# Designing a minibinder against mRNA interferase HigB

The target is the bacterial mRNA interferase HigB: MRVIAKKTLQNFWEKFPNSKQQLLSWYQVFDKNNFDNSNAVKAVFGSADFIGNNKVIFNICGNHYRLIVKINYTTQIVYILFVGTHSEYDNLKNIKTL

The starting minibinder is: MSRRARRTKRRLRRLFRQAERAFNRIAGRVGPAFRRLMARAFGLADSDIERALELFQELLMMSANKMTPGELKRLLDLYDEIEDAVAEYEEALQ

The two are predicted to dock like this:
Amino acid sequence: MRVIAKKTLQNFWEKFPNSKQQLLSWYQVFDKNNFDNSNAVKAVFGSADFIGNNKVIFNICGNHYRLIVKINYTTQIVYILFVGTHSEYDNLKNIKTL
Amino acid sequence: MSRRARRTKRRLRRLFRQAERAFNRIAGRVGPAFRRLMARAFGLADSDIERALELFQELLMMSANKMTPGELKRLLDLYDEIEDAVAEYEEALQ
């Protein structure tokens, strides 16, 4: 899949270096693979939370960080909507409008 | 501003104009909200390049399913070139 925008992840792990290894691992899985549907993603990321409208929440470094994406299975594009700390995630008011 | 920064800024202006033309070709398939977002994104391209790039991502999200594979590839390649040029421009300003 094509991940947009990798720069968002790079900016985040420059600020939070302990997130780099797991964010890069997540990026490489999506960069190297095509996924046909949400079941295929769930098979690789068993703890991912599927919140409707092809939006998915990933936990990074346990519960320390949250990564929210939108996946277009037709075009094979993953859009990064949010990456942040658990506290920043808890303060989101409009997760469905990301 | 340095010579390197001026060259990179001229490249960014050219890339954003190419992206605007490519989105204009498909804007009629998407709708008036998309046209309003285009006006915001390309209106910011000279003054707030990072915000313009964020809005470019939103334009892609709204319109990718309305594009041919060739149109989508063109715009994704332009996005990657702009992202690289933004990084170079920011580095040149340091």

Every structure and outcome here is a computed prediction, not an experimental measurement.

## 1. N65Q

Which is predicted to bind HigB more strongly, the N65Q mutant or the starting design?

The starting design, which remains the working design. On binder helix 3, N65 hydrogen-bonds to target N72. Glutamine only grazes target N72 and T75, perhaps because its extra length misplaces the amide.

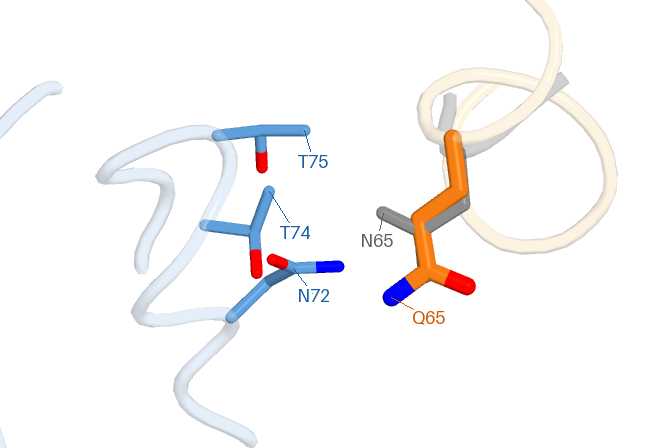
N65Q, with the old side chain in gray, the new one in orange, and target N72, T74 and T75 in blue. Here and below, any dashes link polar atoms that lie close in one sampled model; only those that persist from model to model count as bonds in the text.

## 2. Q57K

Is Q57K affinity-enhancing, affinity-reducing or neutral?

It is predicted to enhance affinity and joins the working design. On helix 3, both glutamine and lysine rest against target I4 and hydrogen-bond to the backbone of target I80, so the contacts do not explain the gain.

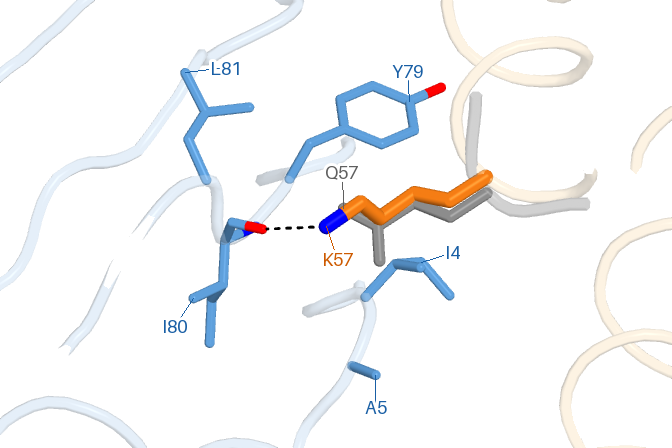
Q57K beside target I4, Y79 and I80.

## 3. L72H

Does L72H compromise binding?

Yes, predicted binding suffers badly. On binder helix 4, L72 lies against target T75 and I77, whereas the mutant cannot be placed reliably. A rigid, polar ring probably suits this patch less than an aliphatic chain.

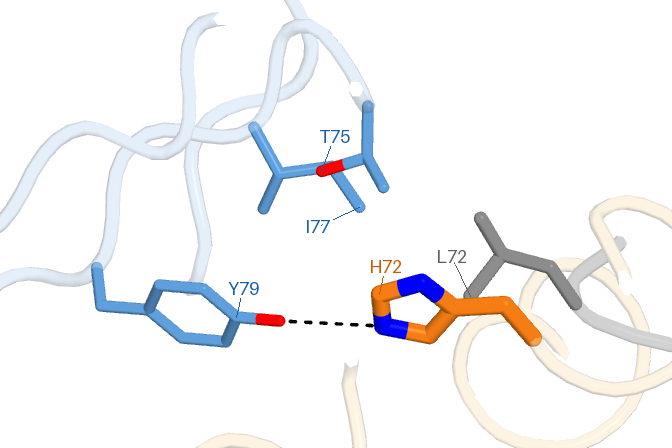
L72H with target T75, I77 and Y79.

## 4. M61A

Would you expect M61A to help the binder engage HigB?

No, it is predicted to hinder engagement greatly. M61 reaches from binder helix 3 to target Y79 and L81. With alanine, no convincing binding arrangement emerges, suggesting that methionine's long hydrophobic chain is an anchor.

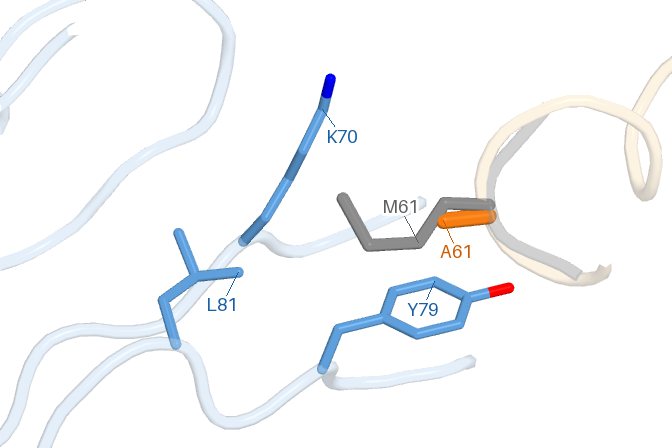
M61A near target K70, Y79 and L81.

## 5. K57V

Which binds more strongly in the model, K57V or the working design?

The working design. Valine loses the hydrogen bond from helix 3 to the target I80 backbone and only brushes target I4 and Y79. It is probably too short to compensate through packing.

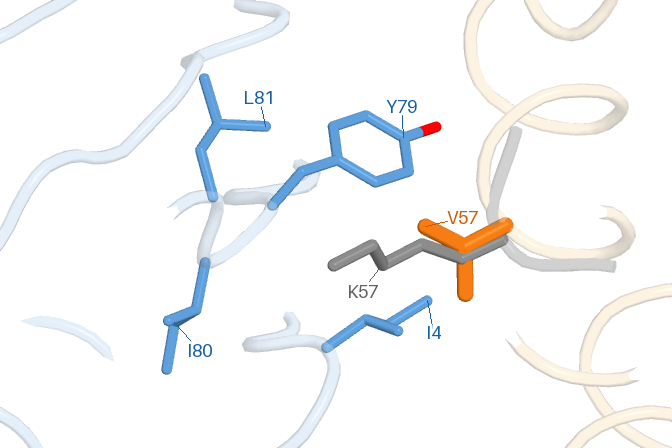
K57V with target I4, Y79 and I80.

## 6. E83F

Does E83F raise affinity, lower it or leave it unchanged?

Predicted affinity rises, and the edit is kept. On binder helix 4, E83 touches target K7, while phenylalanine covers both target A5 and K7. Binder D84 gains a salt bridge to that lysine, and binder Y79 loses contact with target A5. The benefit could come from the ring or from these neighboring shifts.

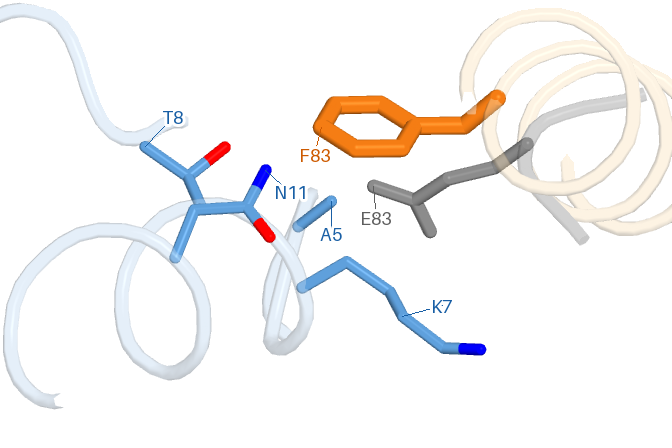
E83F beside target A5, K7, T8 and N11.

## 7. P69E

Is binding compromised by P69E?

Yes, severely, according to the prediction. P69, on binder helix 4, has no lasting target contact, yet the mutant finds no dependable fit. Contacts do not explain this, though proline may help set the local backbone shape.

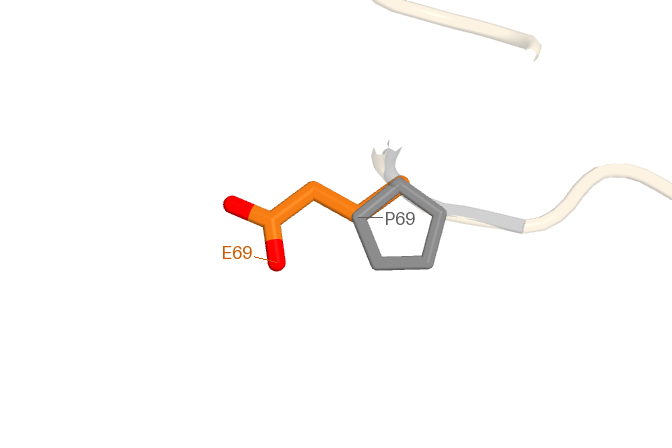
P69E laid onto the earlier design's pose, with no target residue close enough to draw.

## 8. K73I

Should K73I help the binder engage its target?

No, modelled engagement is far poorer. K73, on binder helix 4, only skims target R2, and the mutant's placement on HigB is uncertain. So light a contact does not account for so large a loss.

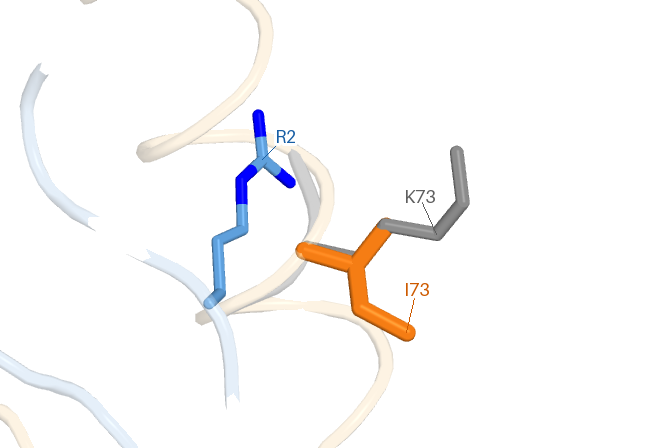
K73I laid onto the earlier design's pose, near target R2.

## 9. K57E

How does K57E rank against the working design?

The working design is predicted to bind far more strongly. Its helix 3 lysine touches target I4 and hydrogen-bonds to the target I80 backbone, while the mutant has no reliable docking position. Glutamate cannot donate a hydrogen bond, and a backbone carbonyl would likely repel its charge.

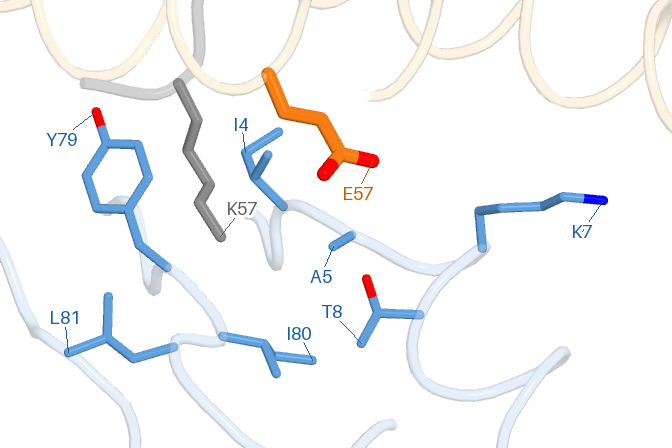
K57E with target I4, Y79, I80 and L81.

## 10. A64D

Would you class A64D as affinity-enhancing, affinity-reducing or neutral?

Affinity-enhancing in the model, so it is carried forward. A64, on binder helix 3, scarcely reaches target N72, T75, I77 and Y79. Aspartate hydrogen-bonds to target N72 and Y79 and nestles against target T75 and Y79. Its carboxylate appears well matched to the amide and hydroxyl donors there.

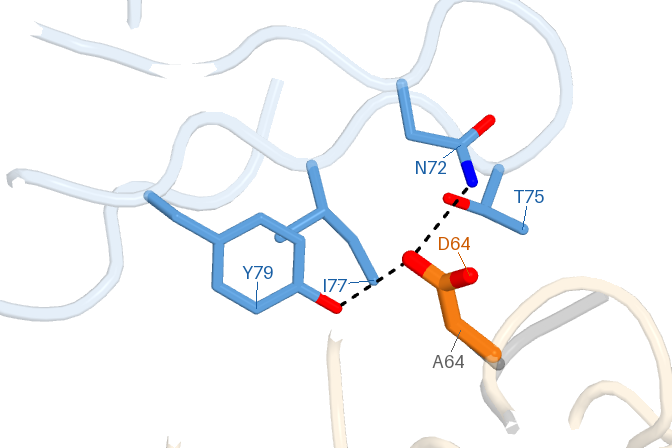
A64D among target N72, T75, I77 and Y79.

## 11. L72F

Does L72F impair binding?

Yes, computed binding is much weaker. Leucine contacts target T75 and I77, whereas phenylalanine meets target I4 and I77. Binder L60 loses its contact with target Y79, and binder L76 loses both its backbone hydrogen bond to target R2 and its packing against target I77. The bulky ring on helix 4 seems to unseat its neighbors.

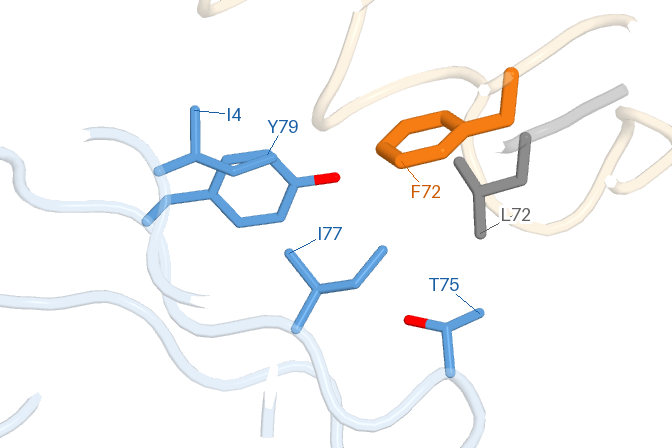
L72F beside target I4, T75, I77 and Y79.

## 12. F83S

Would you expect F83S to improve engagement?

No, predicted engagement is about the same, and the working design keeps F83. Serine on helix 4 still touches target K7 but gives up target A5, which binder Y79 regains. The earlier gain at this position may therefore owe more to removing glutamate than to adding a ring.

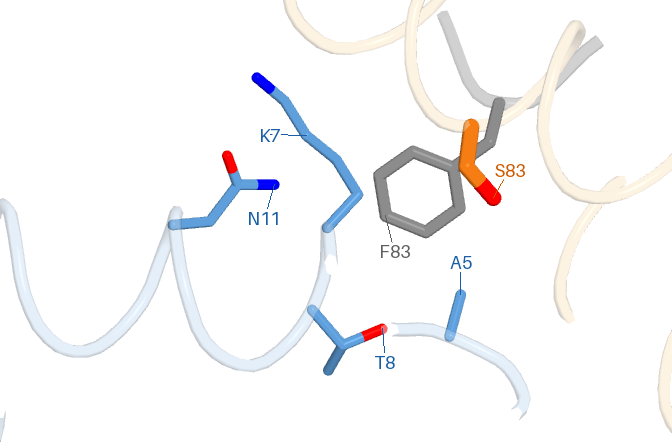
F83S with target A5, K7, T8 and N11.

## 13. L76Y

Which is expected to hold HigB more tightly, L76Y or the working design?

The working design, by a wide margin. L76, on binder helix 4, sits against target R2, I4 and I77 and makes a backbone hydrogen bond to that arginine. Tyrosine keeps the packing partners but loses the bond, possibly because its bulk pushes the helix away.

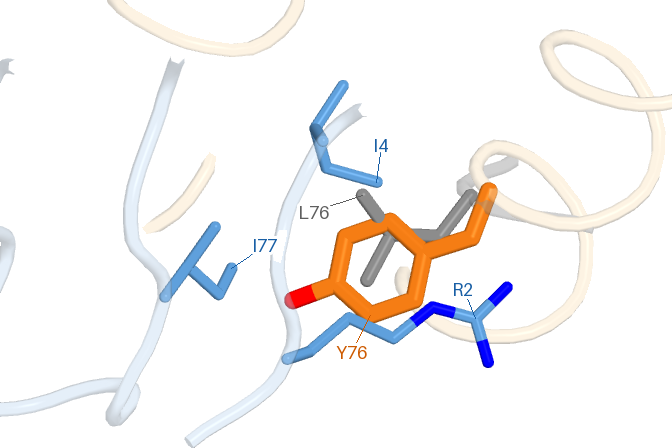
L76Y near target R2, I4 and I77.

## 14. Y79W

Does Y79W enhance affinity, reduce it or make no difference?

It sharply reduces predicted affinity. Binder Y79, on helix 4, leans on target I4, and tryptophan touches both target I4 and A5. The added contact leaves the loss unexplained, although the larger ring may fit awkwardly.

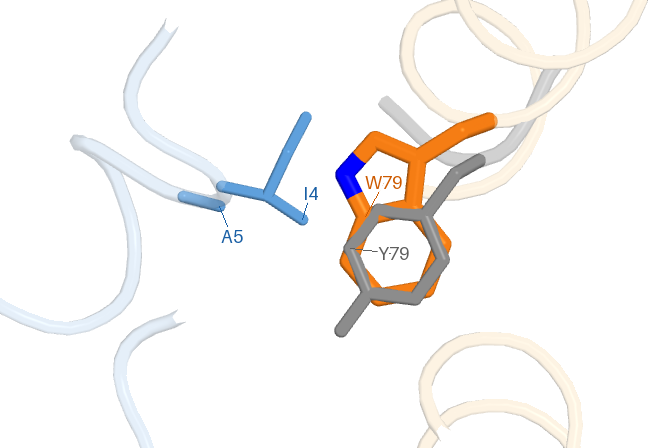
Binder edit Y79W beside target I4 and A5.

## 15. L76S

Does L76S compromise binding?

No, predicted binding is about unchanged, and the working design retains L76. Serine gives up target I4 and I77 but preserves the packing and backbone hydrogen bond with target R2. At this helix 4 position, holding the arginine may matter more than hydrophobic coverage.

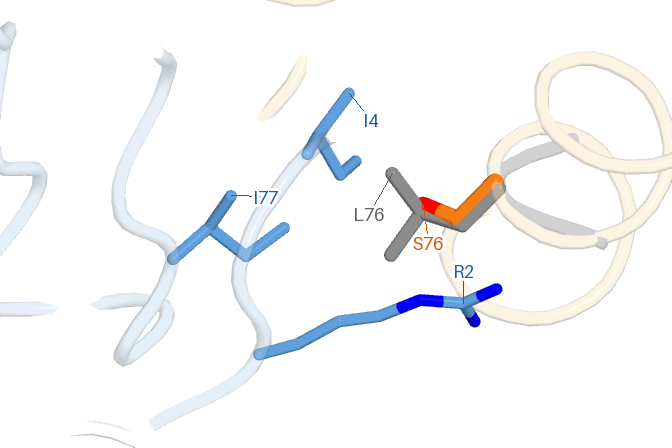
L76S with target R2, I4 and I77.

## 16. K57L

Is K57L likely to help the binder engage HigB?

No, modelled engagement seems unaffected, so binder K57 stays. By now this helix 3 lysine's only steady contact is its hydrogen bond to the target I80 backbone. Leucine trades that for packing against target Y79, apparently reaching far enough to compensate where valine does not.

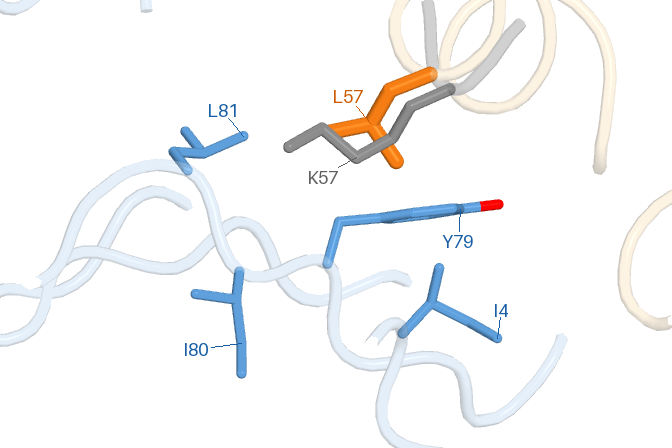
K57L near target I4, Y79 and I80.

## 17. L72I

Which has the stronger predicted binding, L72I or the working design?

Neither; they look equivalent, and binder L72 is retained. Isoleucine keeps the helix 4 contact with target T75 but loses target I77. Unlike either ring, an aliphatic chain of leucine's size seems to fit.

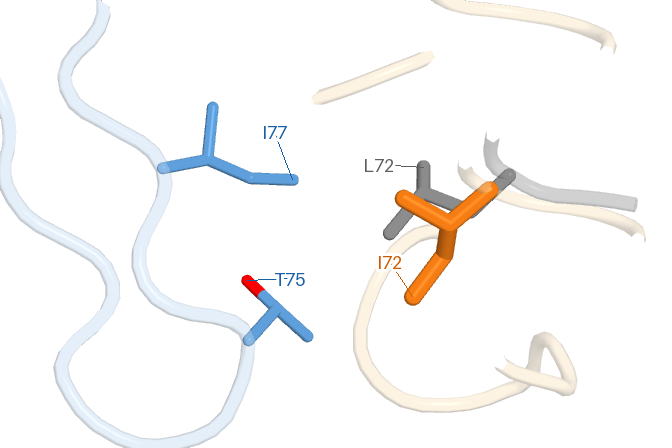
L72I beside target T75 and I77.

## 18. L76D

Is L76D favorable, unfavorable or neutral for affinity?

It is predicted to be strongly unfavorable. Aspartate on helix 4 touches target R2 and forms a salt bridge with it, but loses the backbone hydrogen bond and the packing against target I4 and I77. Binder D77 also loses its salt bridge to target R2. Since serine sheds the same packing harmlessly, the disruption around the arginine is the likelier cause.

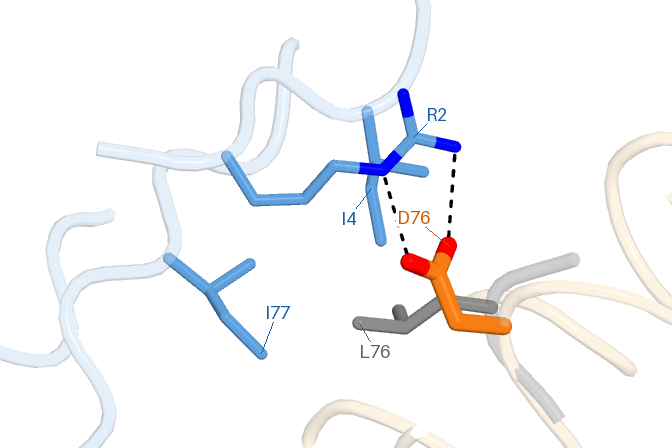
L76D with target R2, I4 and I77.

## What HigB wants from a binder

The best design carries Q57K/A64D/E83F and is predicted to bind far better than the start, with a confidently modelled interface: MSRRARRTKRRLRRLFRQAERAFNRIAGRVGPAFRRLMARAFGLADSDIERALELFKELLMMSDNKMTPGELKRLLDLYDEIFDAVAEYEEALQ

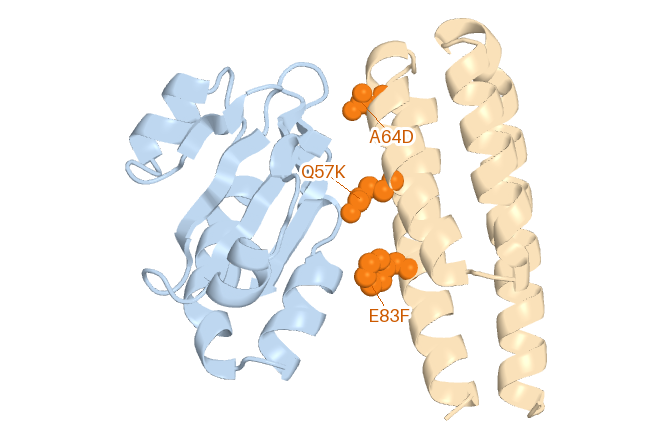
The final complex, with HigB in pale blue, the binder in pale orange and the Q57K/A64D/E83F side chains as orange spheres.

On binder helix 3, the predictions favor a long hydrophobic residue at 61, against target K70, Y79 and L81. Beside it they favor short hydrogen-bonding side chains: aspartate at 64 for target N72 and Y79, and asparagine at 65 for target N72. Binder position 57 does best with lysine bonding to the target backbone or leucine resting on target Y79.

On binder helix 4, they favor a medium aliphatic residue at 72 and tyrosine over tryptophan at 79. Position 76 accepts leucine or serine, both of which preserve the backbone hydrogen bond to target R2, and 83 accepts phenylalanine or serine. Binder D77 and D80 pair with target R2, and binder D84 with target K7.

In the binder, the predictions argue against rings at 72 or 76, acids at 57, 76 or 83, valine at 57, alanine at 61 and glutamine at 65. They also favor keeping binder P69 and K73, even though these hardly meet the target.